# Mutating a nanobody against a Limnothrix DUF5615 protein

The target is a DUF5615 domain-containing protein from Limnothrix.

Target sequence: MLLTPPQPVSQPRLGFYLDDSLDPAVSAALRGYGVRATRPTEVKLQNQSDATQLLFAHRHQLVFVTAEVTLVKFAGSQKDHGGVVYSPLALPIGRIVRQLLLLYETFQPTELAGKIEILS

Starting nanobody, numbered sequentially along the chain: QVQLVESGGGLVQAGGSLRLSCAASGSISFLGSMGWYRQAPGKERELVAAIYGNGGTEYADSVKGRFTISRDNAKNTVYLQMNSLKPEDTAVYYCNFRAINLDDDYVSTTDYWGKGTPVTVSS

The two are predicted to dock like this:
């Protein structure tokens, strides 16, 4: 028996803000698949505070991706953000991309707001 | 290793329509994007339309509302429906496949190009 998939909901899909701790090839791969992905230099935030960058990501409905534990701790105290993904430095680059694509396929932006996800 | 074959170009009157097709053969990754670029004489090759692995589409401003890109994954074929054609649309149209090569240890991209199909729009 074939099941018809539900019609897509007309809502924004996840996008990602990948800070400078992530290899630029990660954002390139995400964009190549059609996922919104932004780096600090592309929006002239590379020299700005964690708070400024988190606010930008939240305002543009982008999930913040970082390999920096200090930013994760800051976001935990902040609570008012669009979601943070922690990518441990030990993860191979291809797994980082696959895990972000899995999040993209699994969650809507409202489901990740205020949350911290850890890649594995 | 991937070959792209365009078809459907030709001569058409302004206001007319054409449908371009691009069939991909060989080993292809579904993580990449397919699209159409065009190059008029003396100009740089420019993006016309792209369709991404997630189904999202992108169009050049000059063709929005007139051109539609679509894909048939079963046939590994991408189409460009070109309506309301203008003389400014005259160019050689090239199919592109941008493959994303993804392994645990690396990420890279490879561009594959067709040989192009000429489109001439007369006034």

All structures and binding outcomes here are computer predictions, not measurements.

## Step 1: Ser33→Asp

Q: The binder's Ser33, in CDR1, only grazes target Gly32. Does Ser33→Asp leave affinity intact?

A: No, predicted affinity drops sharply, and the nanobody has no reliable placement on the target. Burying a charge beside the target's backbone may be too costly. The starting design remains the baseline.

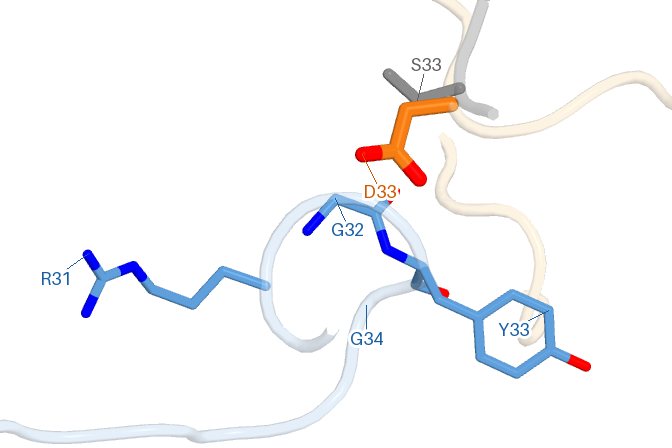
Ser33→Asp overlaid on the baseline pose, with the old side chain gray, the new one orange, and target Arg31, Gly32, Tyr33 and Gly34 blue. Dashes in these pictures mark polar contacts in a single prediction; the text counts only contacts that most of the models share.

## Step 2: Gly53→Ala

Q: In CDR2, the binder's Gly53 makes a backbone-to-backbone hydrogen bond with target Tyr33. How would Gly53→Ala change the interaction?

A: It is predicted to weaken it. Alanine rests against target Tyr33, but the hydrogen bond disappears, as does binder Tyr52's contact with that residue. Even a methyl group seems to hold the backbones apart.

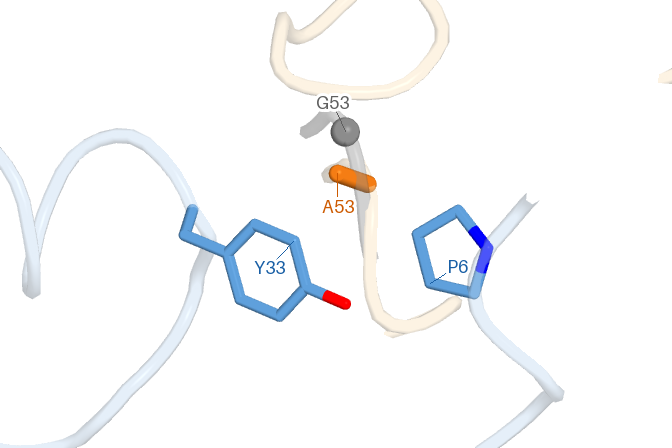
Gly53→Ala with target Pro6 and Tyr33.

## Step 3: Phe30→Tyr

Q: The binder's Phe30, in CDR1, just brushes target Tyr33. Phe30→Tyr: good idea or bad idea for binding?

A: Neither, really. Predicted binding holds about steady. Tyrosine makes the same glancing contact, so its hydroxyl probably has little to do. Binder Asn54 loses its packing against target Tyr104, at no evident cost. The baseline keeps Phe30.

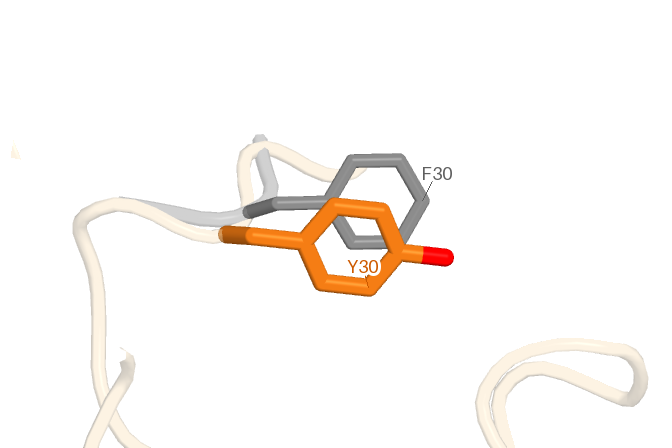
Phe30→Tyr, with no target residue near enough to show.

## Step 4: Asn54→Arg

Q: The binder's Asn54, in CDR2, nestles against target Tyr33, Gly34 and Tyr104, hydrogen-bonding to Tyr104 and to the backbone of the other two. What change in predicted affinity results from Asn54→Arg?

A: It falls steeply, and no trustworthy complex emerges. A short amide can both donate and accept hydrogen bonds at close range, a job for which arginine is probably too long.

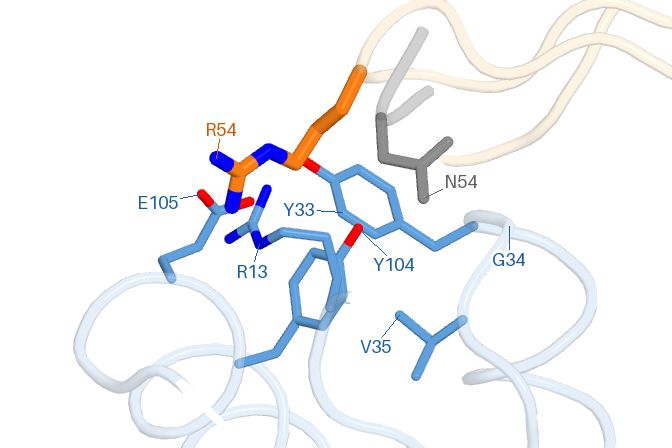
Asn54→Arg overlaid on the baseline pose, near target Arg13, Tyr33, Gly34 and Tyr104.

## Step 5: Gly53→Arg

Q: The backbone of binder Gly53 bonds to that of target Tyr33. Does Gly53→Arg preserve affinity?

A: No, computed affinity plunges, leaving the binding geometry uncertain. A spot that seems tight for alanine is likely far too tight for arginine.

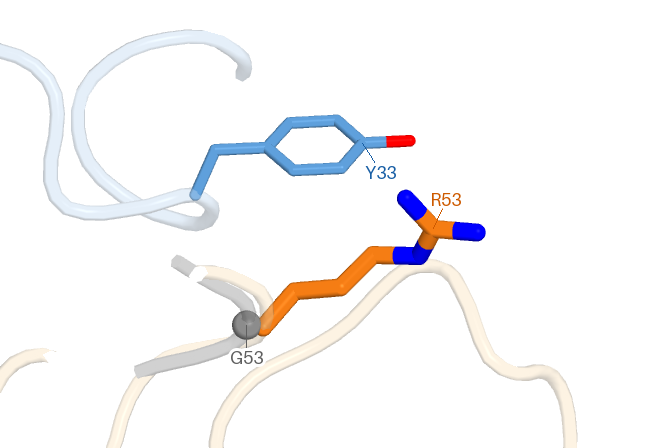
Gly53→Arg beside target Tyr33.

## Step 6: Leu102→Arg

Q: In CDR3, the binder's Leu102 lies against Gly94, Val97 and Arg98 on a target helix, and its backbone hydrogen-bonds to Arg98. How would Leu102→Arg affect the interaction?

A: It would greatly weaken predicted binding, with no convincing docked arrangement. The mutation probably gives up hydrophobic packing while placing one positive charge beside another.

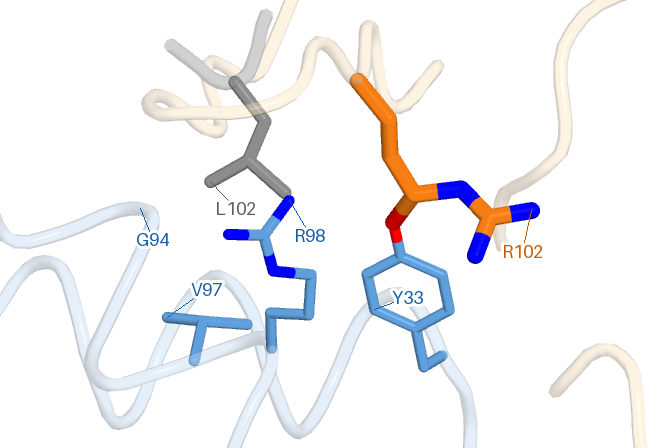
Leu102→Arg with target Tyr33, Gly94, Val97 and Arg98.

## Step 7: Gly53→Ser

Q: Gly53→Ser puts a small polar side chain where the binder's backbone bonds to target Tyr33. Good idea or bad idea?

A: Bad idea; predicted binding drops. Like alanine, serine touches target Tyr33 but forfeits the hydrogen bond. Binder Asn54 also stops packing against target Tyr104. The loop appears to need glycine's small size or its unusual backbone freedom.

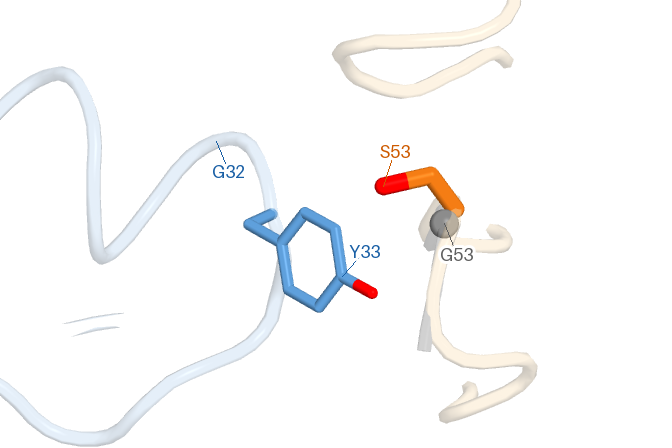
Gly53→Ser with target Gly32 and Tyr33.

## Step 8: Val107→Ile

Q: The binder's Val107, in CDR3, leans on target Ile93. What happens to predicted affinity with Val107→Ile?

A: It rises, and this variant becomes the baseline. Isoleucine keeps the contact with target Ile93 and also reaches Ala25 and Ala29, so its extra carbon likely fills a hydrophobic gap between two helices. Nearby, a backbone hydrogen bond with target Gly94 passes from binder Asp104 to Asp103.

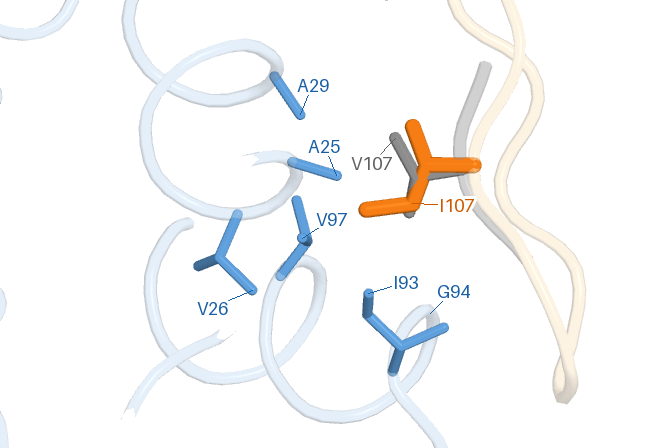
Val107→Ile among target Ala25, Val26, Ala29, Ile93, Gly94 and Val97.

## Step 9: Gly53→Arg

Q: With Ile107 in place, binder Gly53 still bonds to the backbone of target Tyr33. Does Gly53→Arg leave affinity intact on this baseline?

A: No, predicted affinity again drops sharply, without a dependable binding mode. Better packing in CDR3 apparently cannot make up for crowding in CDR2.

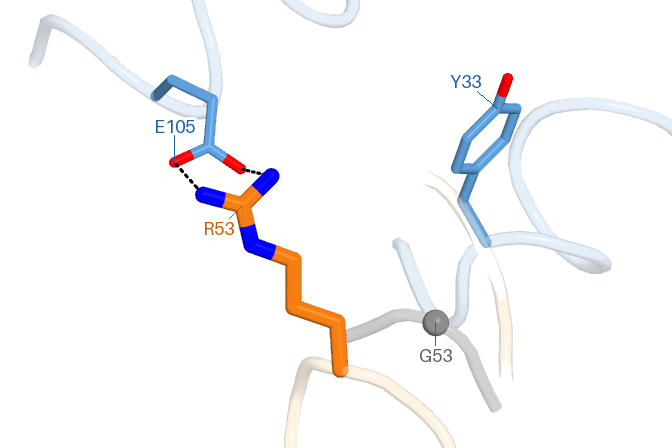
Gly53→Arg with target Tyr33 and Glu105.

## Step 10: Asp104→Ser

Q: The binder's Asp104, in CDR3, sits against target Pro92 and shares a backbone hydrogen bond with Ile93. How would Asp104→Ser change the interaction?

A: It is expected to weaken it. The backbone bond survives, but the contact with target Pro92 goes. Losing a negative charge near target Arg98 may also matter, although the salt bridge that joins the two in the starting design is no longer evident in this baseline.

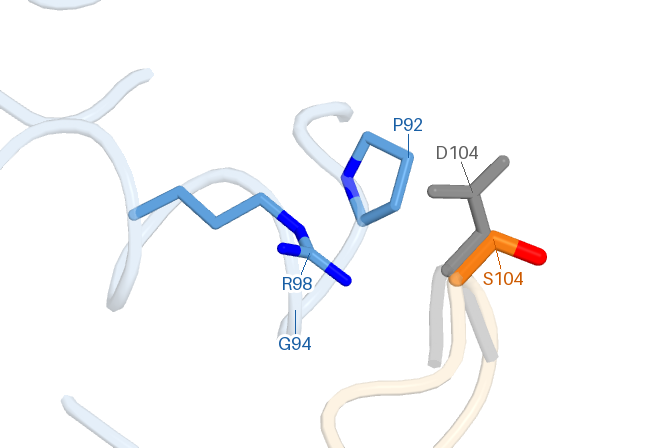
Asp104→Ser with target Pro92, Gly94 and Arg98.

## Step 11: Ile100→Asp

Q: The binder's Ile100, in CDR3, covers Ala29 and Gly32 on a target helix. Is Ile100→Asp a good idea or a bad one?

A: A bad one; modelled binding falls a long way. Aspartate only skims those two residues, and binder Tyr52 loses its packing against target Tyr33. This nonpolar patch probably offers a carboxylate nothing in return for shedding its water.

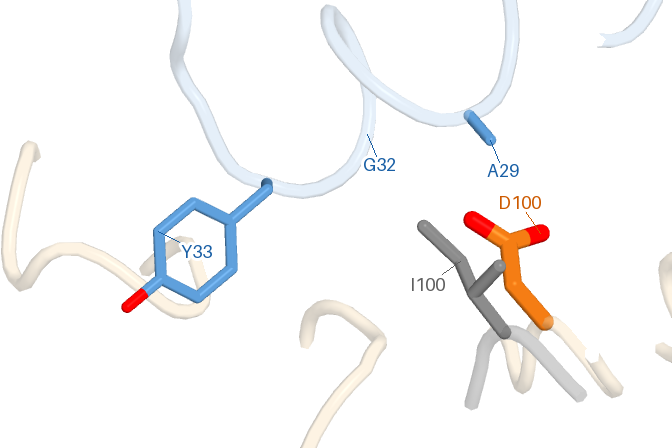
Ile100→Asp with target Ala29, Gly32 and Tyr33.

## Step 12: Gly32→Leu

Q: The binder's own Gly32, in CDR1, makes faint contact with target Gly32 and Tyr33. How does predicted affinity respond to Gly32→Leu?

A: It falls heavily, and the nanobody cannot be placed with confidence. Sparse contacts need not mean spare room: glycine may fit here because it has no side chain.

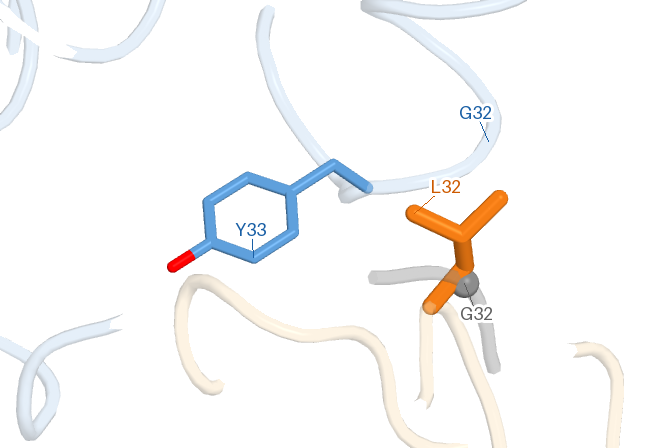
Binder Gly32→Leu overlaid on the baseline pose, beside target Gly32 and Tyr33.

## Step 13: Tyr52→Glu

Q: The binder's Tyr52, in CDR2, presses against target Tyr33 and Gly34. Does affinity survive Tyr52→Glu?

A: No, predicted affinity is far lower, with no clear bound structure. Glutamate likely cannot replace the broad surface that an aromatic ring lays over the end of the target helix.

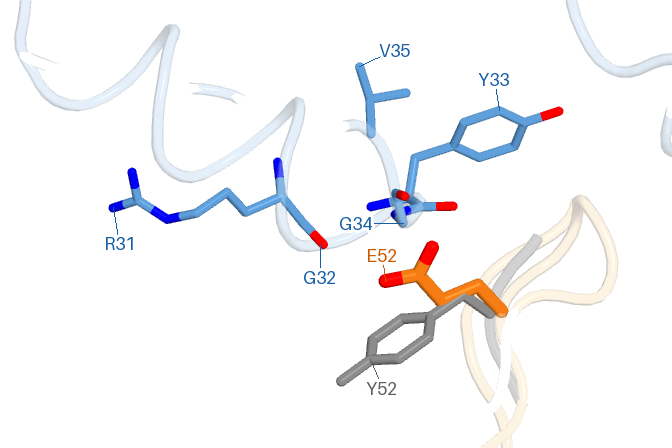
Tyr52→Glu overlaid on the baseline pose, with target Arg31 through Val35.

## Step 14: Gly32→Asn

Q: Binder Gly32 lies just within reach of target Gly32 and Tyr33. What would Gly32→Asn do to the interaction?

A: It would weaken predicted binding, though less than leucine does. Asparagine packs against target Gly32 and hydrogen-bonds to its backbone, so the contacts don't explain the loss. Crowding or loop strain may outweigh them.

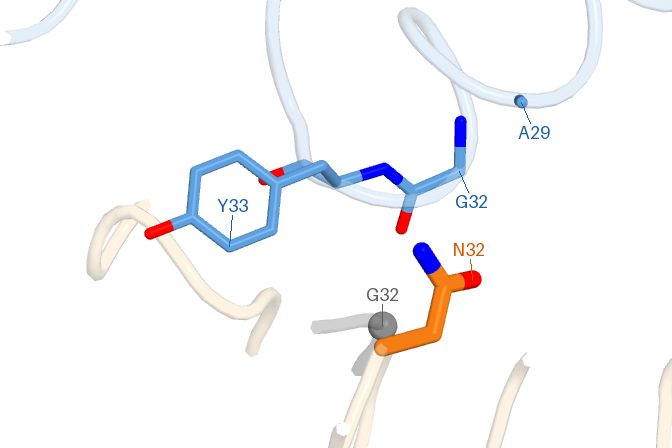
Binder Gly32→Asn with target Ala29, Gly32 and Tyr33.

## Step 15: Ile100→Leu

Q: Binder Ile100 rests on target Ala29 and Gly32. Ile100→Leu: good idea or bad idea?

A: Neither; computed binding stays about level. Leucine retains the packing against target Ala29, though not Gly32. Set beside the aspartate result, this suggests that hydrophobicity matters more here than exact shape. Ile100 stays in the baseline.

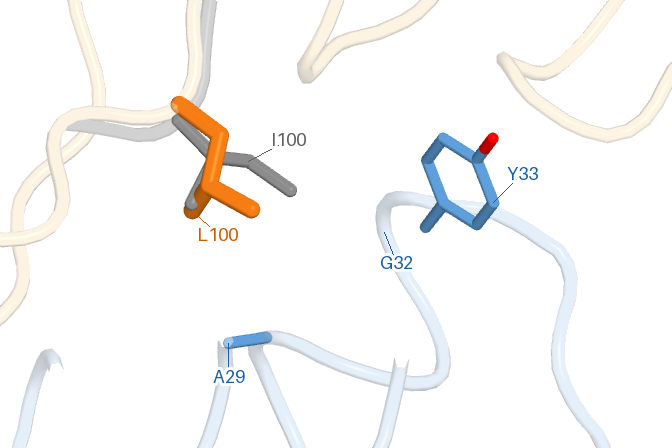
Ile100→Leu with target Ala29, Gly32 and Tyr33.

## Step 16: Ser29→Glu

Q: The binder's Ser29, in CDR1, has no consistent contact with the target. What change in predicted affinity follows Ser29→Glu?

A: It rises, and the mutation joins the baseline. Glutamate forms a salt bridge with target Arg98, and binder Leu102 picks up packing against target Gly94, a contact also seen in the starting design. The longer, negative side chain likely reaches a partner that serine cannot.

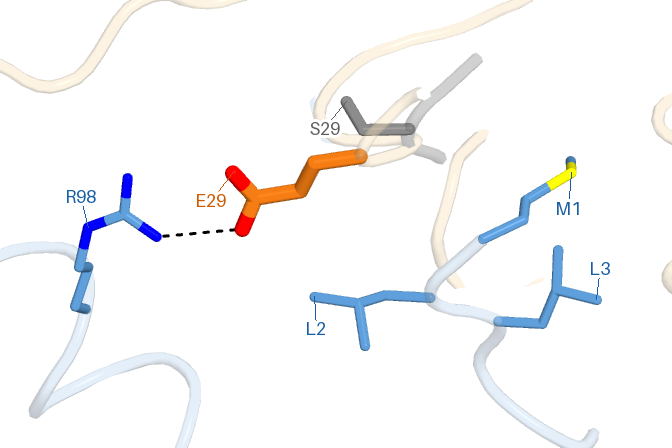
Ser29→Glu with target Met1, Leu2, Leu3 and Arg98.

## Step 17: Tyr52→Gln

Q: Binder Tyr52 still lies against target Tyr33 and Gly34. Does Tyr52→Gln leave affinity intact?

A: No, predicted affinity drops steeply, and no credible pose is found. Neutral glutamine fares much like glutamate, which points to the missing ring, more than charge, as the cause. The baseline keeps Tyr52.

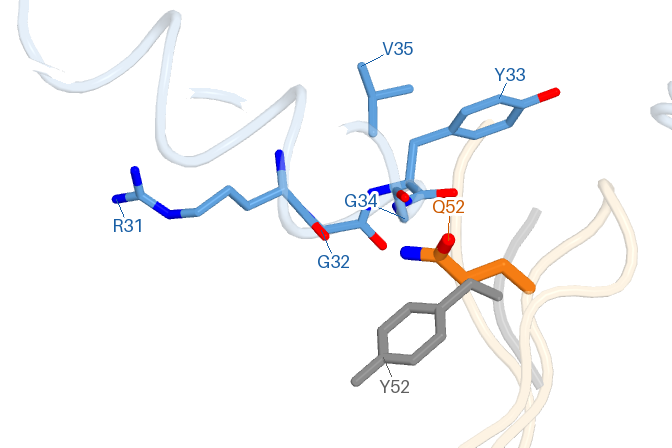
Tyr52→Gln overlaid on the baseline pose, with target Arg31 through Val35.

## The final design: Ser29→Glu and Val107→Ile

The best design carries Val107→Ile and Ser29→Glu. It is predicted to bind far better than the starting nanobody, with moderate confidence in the modelled interface.

Final sequence: QVQLVESGGGLVQAGGSLRLSCAASGSIEFLGSMGWYRQAPGKERELVAAIYGNGGTEYADSVKGRFTISRDNAKNTVYLQMNSLKPEDTAVYYCNFRAINLDDDYISTTDYWGKGTPVTVSS

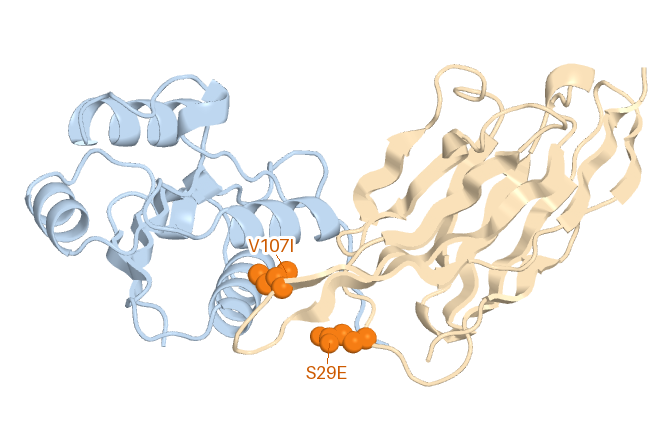
The whole final complex, with the target pale blue, the binder pale orange, and binder Glu29 and Ile107 as orange spheres.

## What this target wants from a binder

Around target Tyr33 and Gly34, the predictions favor a close fit from CDR2: an aromatic ring at binder position 52, glycine at 53 for the backbone hydrogen bond, and a compact amide at 54 that also reaches target Tyr104. Binder Leu31 adds packing here, though no step tests it.

Along the target's helices, they favor hydrophobic side chains in CDR3: isoleucine or leucine at binder position 100, leucine at 102, and isoleucine over valine at 107. Acidic residues suit the surroundings, with binder Glu29 pairing with target Arg98 and binder Asp104 resting on target Pro92. Binder Asp103 and Asp104 also supply backbone hydrogen bonds.

The predictions argue against adding side chains at binder Gly32 or Gly53, trading Tyr52's ring for a flexible polar chain, or shrinking Asp104 to serine. Charge seems to help only where it has a partner, so avoid aspartate at binder positions 33 and 100, and arginine at 54 and 102.